Editing a helical minibinder against ribosomal protein bL9c

The starting design is a 65-residue minibinder, two helices joined by a loop. Its target is the large ribosomal subunit protein bL9c from Chloropicon, or possibly one domain of it.

Target: MERAATRVGARGPLRIPSRRVGRGQLQVVAFKKVSKKVEVVLSKDVASVGTSGTVKKVSRGYFKNYLYPQGLAEPVTDQVMEKMKAQQARDAAAKEALKEDAKKIATALSIAKNFTVKKEANEENTYGSVTMAELKAIIKKQTTLDLSDDVIDLPVIKELGTFTVTANLHPEVKQDFTVTVEKA

Starting design: DEIIKVAQKIFEIRQNMKEMKKALKEVPDNPRIRRIYKRVLESLKLQLKEYKRELRRLIRRARSQ

Folding the sequences together gives this model.
Amino acid sequence: MERAATRVGARGPLRIPSRRVGRGQLQVVAFKKVSKKVEVVLSKDVASVGTSGTVKKVSRGYFKNYLYPQGLAEPVTDQVMEKMKAQQARDAAAKEALKEDAKKIATALSIAKNFTVKKEANEENTYGSVTMAELKAIIKKQTTLDLSDDVIDLPVIKELGTFTVTANLHPEVKQDFTVTVEKA
Amino acid sequence: DEIIKVAQKIFEIRQNMKEMKKALKEVPDNPRIRRIYKRVLESLKLQLKEYKRELRRLIRRARSQ
Repeated sequence: MERAATRVGARGPLRIPSRRVGRGQLQVVAFKKVSKKVEVVLSKDVASVGTSGTVKKVSRGYFKNYLYPQGLAEPVTDQVMEKMKAQQARDAAAKEALKEDAKKIATALSIAKNFTVKKEANEENTYGSVTMAELKAIIKKQTTLDLSDDVIDLPVIKELGTFTVTANLHPEVKQDFTVTVEKA
Repeated sequence: DEIIKVAQKIFEIRQNMKEMKKALKEVPDNPRIRRIYKRVLESLKLQLKEYKRELRRLIRRARSQ
């Protein structure tokens, strides 16, 4: 008989705190591609995005909150594109100028052609090999060129005679020249 | 025989000097490259002088025999 009093206990203040079932902090980074990507022109090299002067598609948030405020990228406009094309043209011209300088140095080596190293020798064999230092000194004397050791592909030379040596002046420019070893 | 070899060397050096003079006229206004080319030309002139001296010495030796 005790039960006319409608039991509010069934109203269950037992609300499930299941609203916290999601550990949403890990899902906070689940920024779906709700926002479209935007095209921007990189003003500086940006790691994992691209090099200066390229057009890239990046998230709008990344551009607006990071790239643009730090001066790393600009919106694609006609004026920005013209500026970037001019910079690309200057960079390409600079690279070509380096190659052309290497070709002119190769011309000097090809005309000077023969570099004479005098070594003490028995009949046909030198006492010790021709060193890089000896070769570089002769080249500098005859041409004023200071070639690094990495440029010159010097074989082991332990005898009198004439030997061909290659100078790698540029990845696309290689020049052979002659080293003559004479008895001192 | 030695006289012929020295004469041939003199001829080669003169040709190389001619090529270097031509290249110097055609090089752009680049002080570094022009200095390199002028040094090569100067080196060739010195070599020519040495070989001419050697040729005269060989001719004198041959005549004294």

The binder's second helix supplies most of the interface, lying across a helical stretch of the target from Lys104 to Ala112 and a neighboring segment from Lys141 to Leu145. Its first helix meets target Ile111, and its loop rests on target Lys104. Residues numbered above 100 here always belong to the target, and all others to the binder. Every structure and binding outcome below is a computer prediction, with no assay behind it.

Trial 1. Problem: Asn30 grazes target Asp101. Tyr37 lies against Lys104, Thr107 and Ala108 and hydrogen-bonds to the Lys104 backbone. With Asn30His and Tyr37Val, does the binder hold on any differently? Solution: Yes, its predicted hold is far weaker, with no reliable placement on the target. Valine lacks tyrosine's ring and hydroxyl, a likely cause, though His30 may contribute.

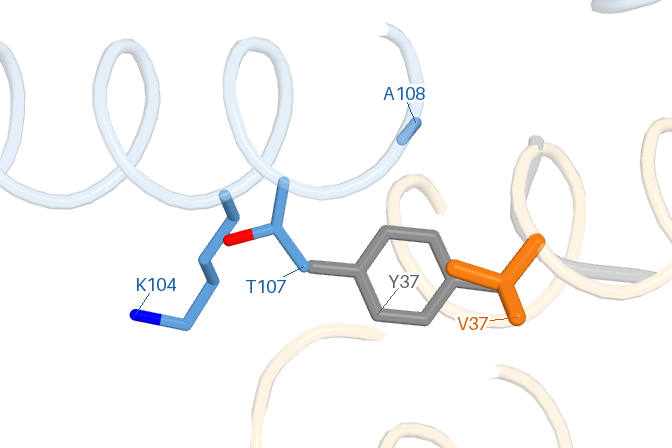
Tyr37Val overlaid on the earlier pose near Lys104, Thr107 and Ala108, with the old side chain gray, the new one orange and target residues blue. Dashes in these pictures mark polar contacts in a single prediction; some don't hold up in repeat predictions, and the text doesn't count them.

Trial 2. Problem: Lys9 brushes target Asn114, and Ile36 rests on Leu145. Do Lys9Arg and Ile36Leu make a better binder? Solution: No, a worse one, by prediction. Arg9 only skims Asn114 and Thr180. Leu36 reaches Ile105, Ala108 and Thr143 as well as Leu145, but binder Val27 leaves Lys104. Leucine's different branching may disturb the fit nearby, despite its added contacts.

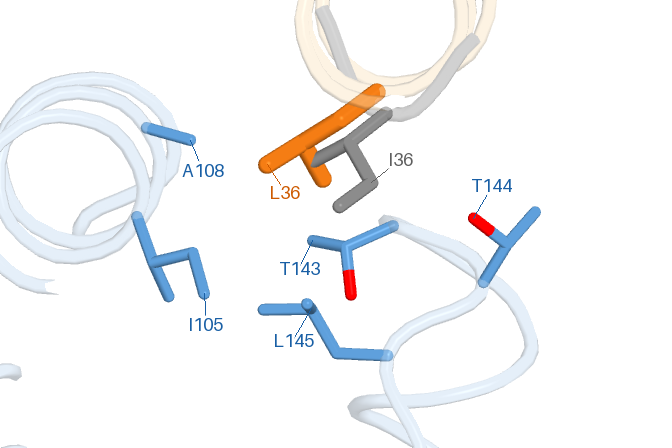
Ile36Leu with target Ile105, Ala108, Thr143, Thr144 and Leu145.

Trial 3. Problem: Glu19 leans on target Ile111, and Val40 on Ala112 and Thr143. Is a variant with Glu19Asp and Val40Ala at least as good as the best design so far? Solution: No, it is predicted to fall far short, and its position is uncertain. Both edits shorten a contacting side chain, so either could leave a gap.

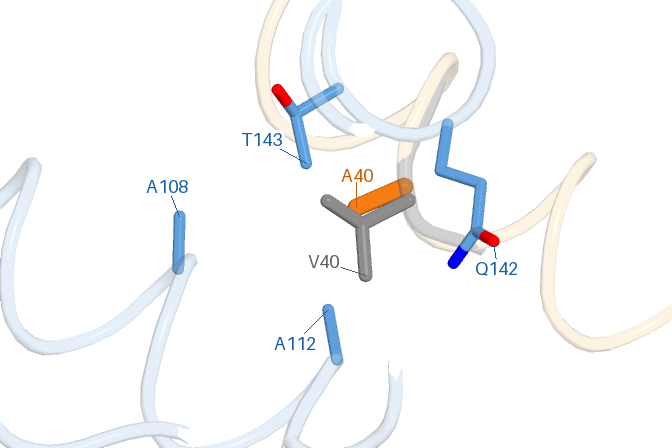
Val40Ala overlaid on the earlier pose near target Ala108, Ala112, Gln142 and Thr143.

Trial 4. Problem: Asn16 grazes target Ile111, Glu19 presses against it, and Ile33 meets Lys104. Do Asn16His, Glu19Asp and Ile33Ser change the binder's grip? Solution: Yes, the modelled grip is far poorer, and no dependable complex emerges. Small, polar serine probably cannot cover lysine's hydrocarbon stem as isoleucine does, but the other edits are suspects too.

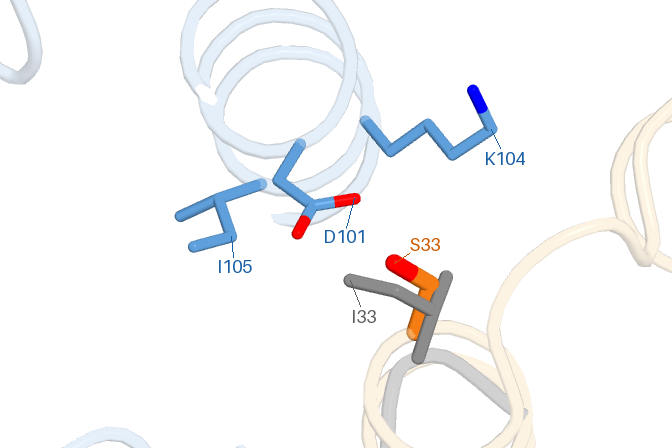
Ile33Ser overlaid on the earlier pose near target Asp101, Lys104 and Ile105.

Trial 5. Problem: Asn16 lightly touches target Ile111, and Ser43 sits against Gln142. Do Asn16Ser and Ser43Asn improve the binder? Solution: Yes, they are predicted to, and both carry forward into the new best design so far. Ser16 only brushes Ile111 and Lys113. Asn43 adds a hydrogen bond to the Gln142 backbone, and binder Arg39 now touches Gln142 too. The longer amide plausibly helps, though neither edit is tested alone.

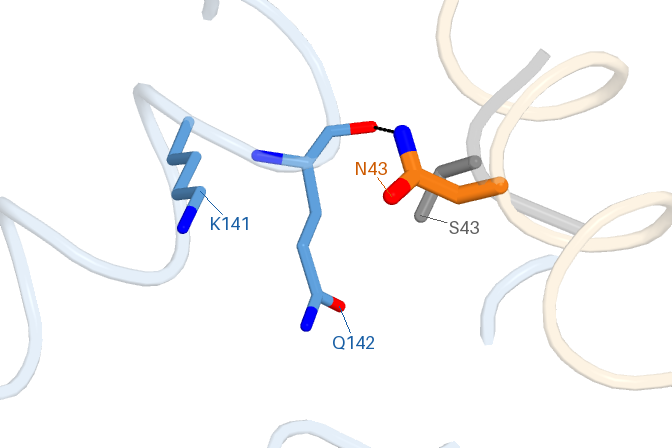
Ser43Asn with target Lys141 and Gln142.

Trial 6. Problem: Asn30 skims target Asp101, while Phe11 and Lys49 make no lasting contact. Do Phe11Met, Asn30Glu and Lys49Arg together measure up to the best design so far? Solution: Yes, they surpass it in the prediction, and all three carry forward. Glu30 lies against Lys104 and forms a salt bridge with it, while Met11 and Arg49 stay off the target. Pairing opposite charges is the likeliest explanation, although it is not isolated.

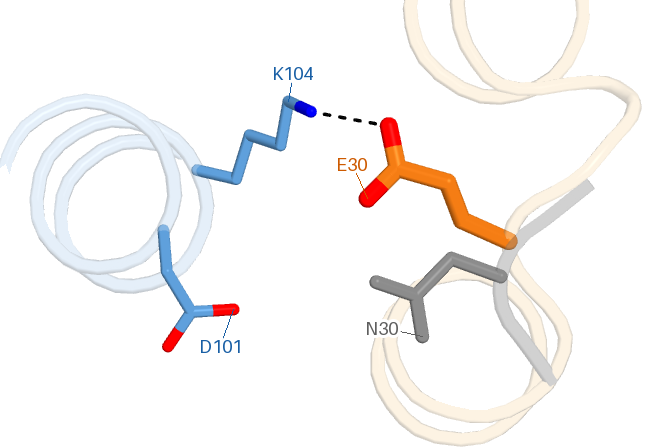
Asn30Glu with target Asp101 and Lys104.

Trial 7. Problem: Ile33 contacts target Lys104, and Ile36 contacts Leu145. If we swap in Ile33Val and Ile36Ser, does the hold change? Solution: Yes, the computed hold weakens. Val33 still meets Lys104, but Ser36 trades Leu145 for a hydrogen bond to the Thr143 backbone, and binder Val27 loses Lys104. The polar bond may be poor compensation for lost nonpolar contact.

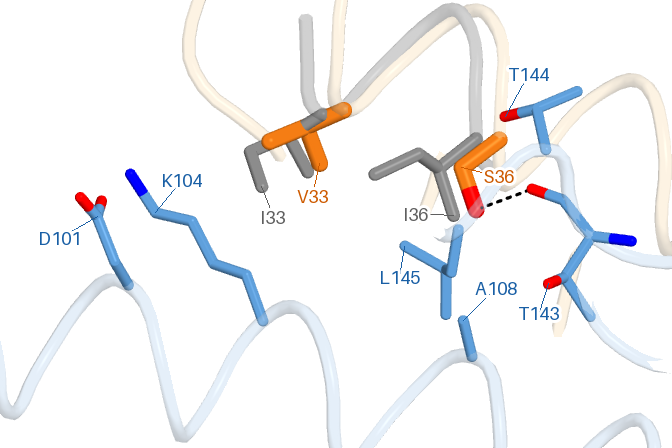
Ile36Ser and Ile33Val with target Asp101, Lys104, Ala108, Thr143, Thr144 and Leu145.

Trial 8. Problem: Arg32 forms a salt bridge with target Asp101, and Asn43 rests on Gln142. Do Arg32Trp and Asn43Leu give a better binder? Solution: No, a far worse one is predicted. Trp32 lies on Asp101 and Ile105, and Leu43 still touches Gln142, but the binder shifts, losing the packing of Glu30 on Lys104 and of Arg39 on Gln142. Nonpolar bulk seems a poor substitute at one or both of these polar spots.

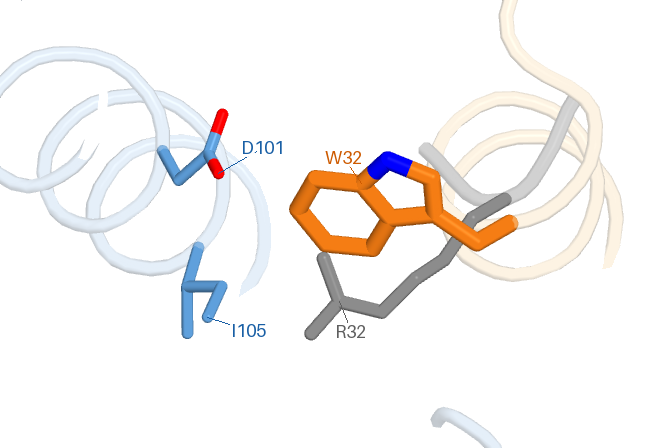
Arg32Trp with target Asp101 and Ile105.

Trial 9. Problem: Ser16 brushes target Ile111 and Lys113, while Tyr37 covers Lys104, Thr107 and Ala108. Does a variant with Ser16Lys and Tyr37Glu keep up with the best design so far? Solution: No, it trails far behind in the prediction and finds no convincing position. Glutamate probably cannot replace the ring's broad surface, and Lys16 might also repel Lys113.

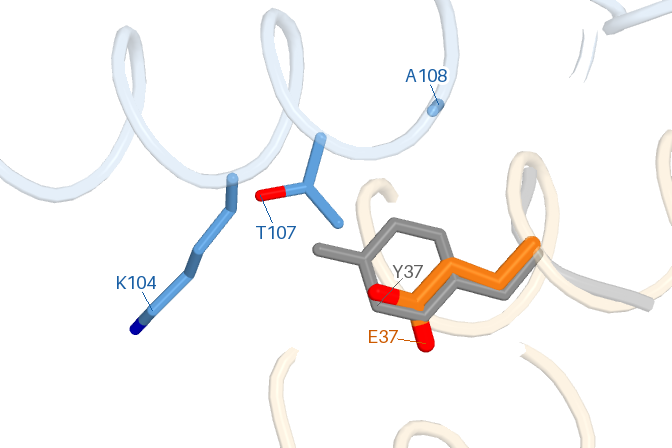
Tyr37Glu overlaid on the earlier pose near target Lys104, Thr107 and Ala108.

Trial 10. Problem: Lys5 has no regular target partner, and Asn43 touches Gln142. Do Lys5Arg and Asn43Gln alter the hold? Solution: Not really; it is predicted to be about the same, and neither edit is kept. Arg5 stays clear and Gln43 keeps the Gln142 contact, suggesting that either amide fits.

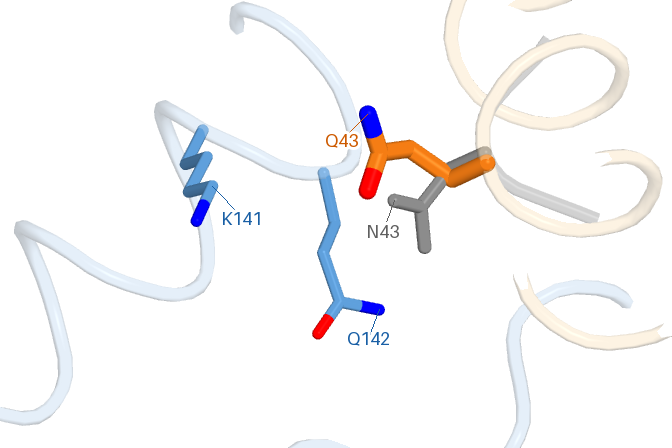
Asn43Gln with target Lys141 and Gln142.

Trial 11. Problem: Leu58, Arg61 and Arg63, near the end of the second helix, make no steady contact. Do Leu58Ala, Arg61Glu and Arg63Ala make a better binder? Solution: No, the prediction is little different, and they are left behind. The replacements also miss the target, which probably explains why even a charge reversal is tolerated.

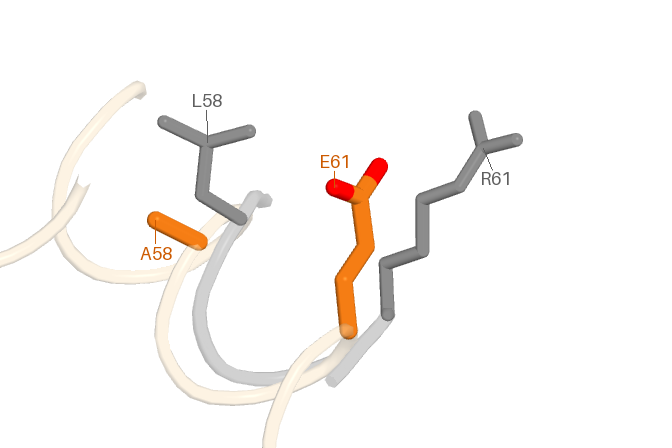
Leu58Ala and Arg61Glu, with no target residue close enough to draw.

Trial 12. Problem: Glu19 meets target Ile111, Glu30 pairs with Lys104, and Tyr37 bonds to that lysine's backbone. Do Glu19Asp, Glu30Ala and Tyr37Asp match the best design so far? Solution: No, predicted binding is far poorer, without a trustworthy pose. Alanine cannot form the salt bridge and both aspartates have less reach, so several losses may add up.

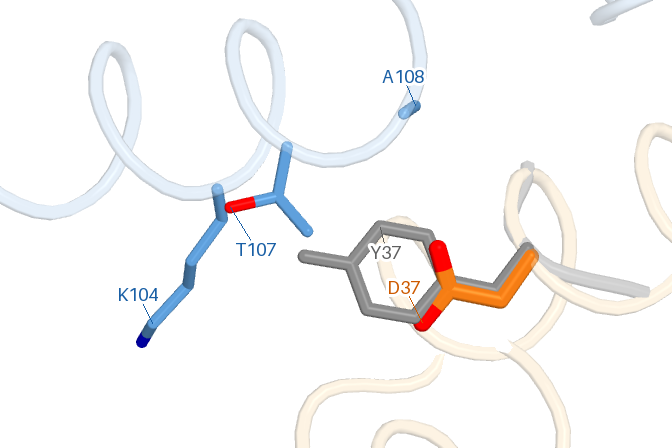
Tyr37Asp overlaid on the earlier pose near target Lys104, Thr107 and Ala108.

Trial 13. Problem: Glu19 again starts on target Ile111, with Glu30 and Tyr37 on Lys104. Does the grip change with Glu19Tyr, Glu30Tyr and Tyr37Val? Solution: Yes, it is expected to be far weaker, and the binder cannot be placed with confidence. New rings elsewhere do not rescue it. Every Tyr37 replacement so far shares this result, which implicates that residue, though never on its own.

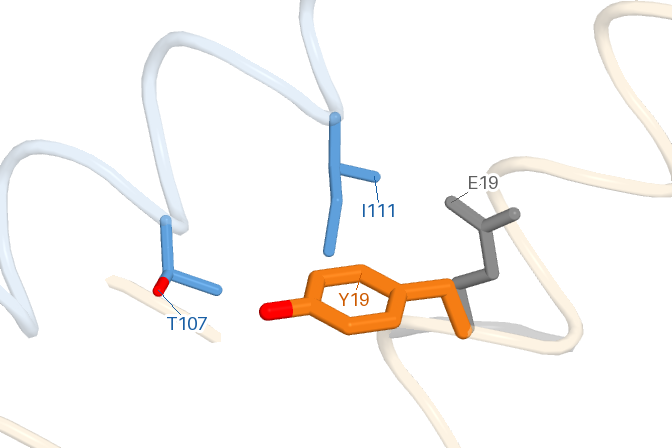
Glu19Tyr overlaid on the earlier pose near target Thr107 and Ile111.

Trial 14. Problem: Ile36 touches target Leu145. Arg39 runs along Gln142, Thr143 and Thr144 and hydrogen-bonds to the Lys141 backbone. Are Ile36Val and Arg39Asp an improvement? Solution: No, the modelled binder is far worse. Val36 keeps Leu145, but binder Val27 loses Lys104, and Asp39 reaches only Thr144, where it forms a hydrogen bond. A short acid probably suits this spot poorly, since the carbonyls at a helix's end favor positive hydrogen-bond donors.

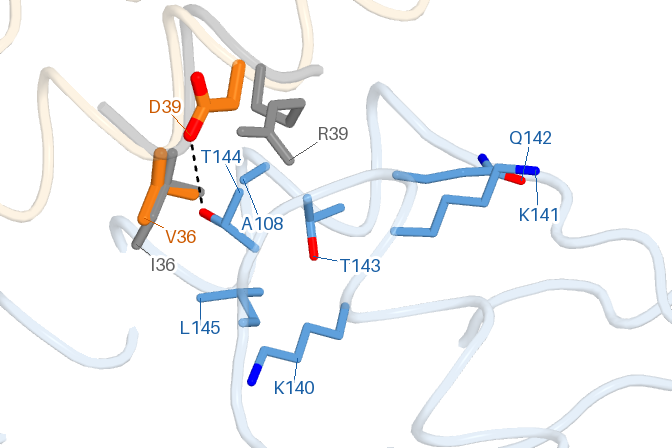
Arg39Asp and Ile36Val with target Ala108 and the stretch from Lys140 to Leu145.

Trial 15. Problem: Arg39 spans target Lys141 to Thr144, and Leu44 grazes Ile111. Do Arg39Lys and Leu44Phe reach the standard of the best design so far? Solution: Yes, they roughly match it by prediction, but do not replace it. Lys39 keeps Thr143 and Thr144 while losing Gln142 and the backbone bond, and Phe44 settles against Ile111 and Ala112. Lysine's length and charge may suffice, or the ring may offset a loss.

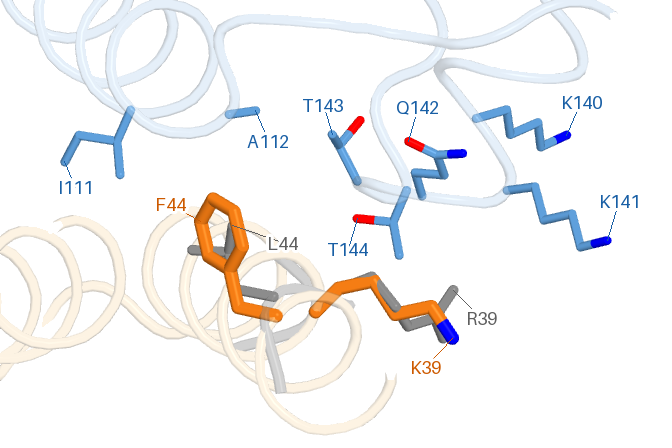
Arg39Lys and Leu44Phe with target Ile111, Ala112 and Lys140 to Thr144.

Trial 16. Problem: Leu44 skims target Ile111, and Arg49 has no steady partner. Does the binder hold differently with Leu44Phe and Arg49Lys? Solution: Not really; the computed hold is much as before, and neither edit stays. Phe44 again meets Ile111 and Ala112, while Lys49 remains off the target. The ring's extra contact brings no clear gain, hinting that Arg39Lys is close to neutral too.

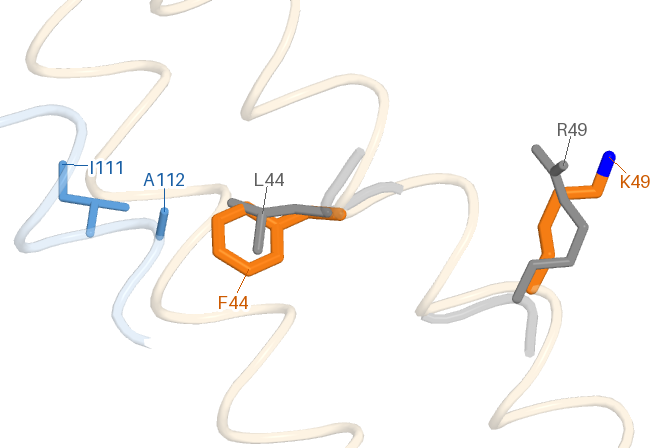
Leu44Phe and Arg49Lys with target Ile111 and Ala112.

Trial 17. Problem: Ile4, Lys5 and Lys21, on the first helix, make no lasting target contact. Do Ile4Met, Lys5Arg and Lys21Arg yield a better binder? Solution: No, it is predicted to be about the same, so they are set aside. These mild swaps stay outside the interface, likely leaving it undisturbed.

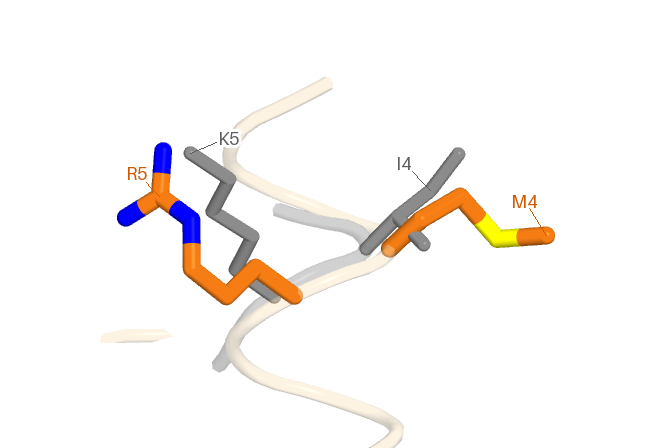
Ile4Met and Lys5Arg, with no target residue near enough to show.

The best design overall comes from trial 6 and carries Phe11Met, Asn16Ser, Asn30Glu, Ser43Asn and Lys49Arg. It is predicted to bind far better than the start, with a confidently modelled interface.

Final design: DEIIKVAQKIMEIRQSMKEMKKALKEVPDEPRIRRIYKRVLENLKLQLREYKRELRRLIRRARSQ

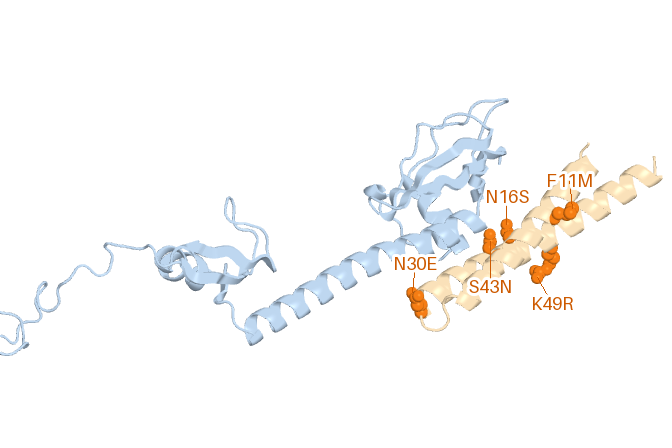
The whole final complex, with the target pale blue, the binder pale orange and side chains that differ from the start as orange spheres.

What does this target want? Because the edits come in groups, these preferences are inferences. The predictions favor surrounding target Lys104, with Tyr37 offering a ring and a backbone hydrogen bond, Val27 and Ile33 offering nonpolar surface, and Glu30 an opposite charge. They also favor keeping Arg32 paired with target Asp101, Glu19 and Met20 against Ile111, and Val40 against Ala112 and Thr143.

Along the target's other segment, they favor isoleucine at binder position 36 beside Leu145, since leucine, serine and valine all accompany poorer results and the loss of Val27's contact. Position 39 suits a long, positive side chain. Position 43 suits an amide against Gln142, although the hydrogen bond seen in trial 5 is absent from the final model.

The predictions argue against replacing Tyr37, shortening the side chains at 19, 33 or 40, putting an acid at 39, or exchanging the polar residues at 32 and 43 for nonpolar bulk. Edits confined to positions away from the interface change little, and extra contacts alone do not guarantee better predicted binding.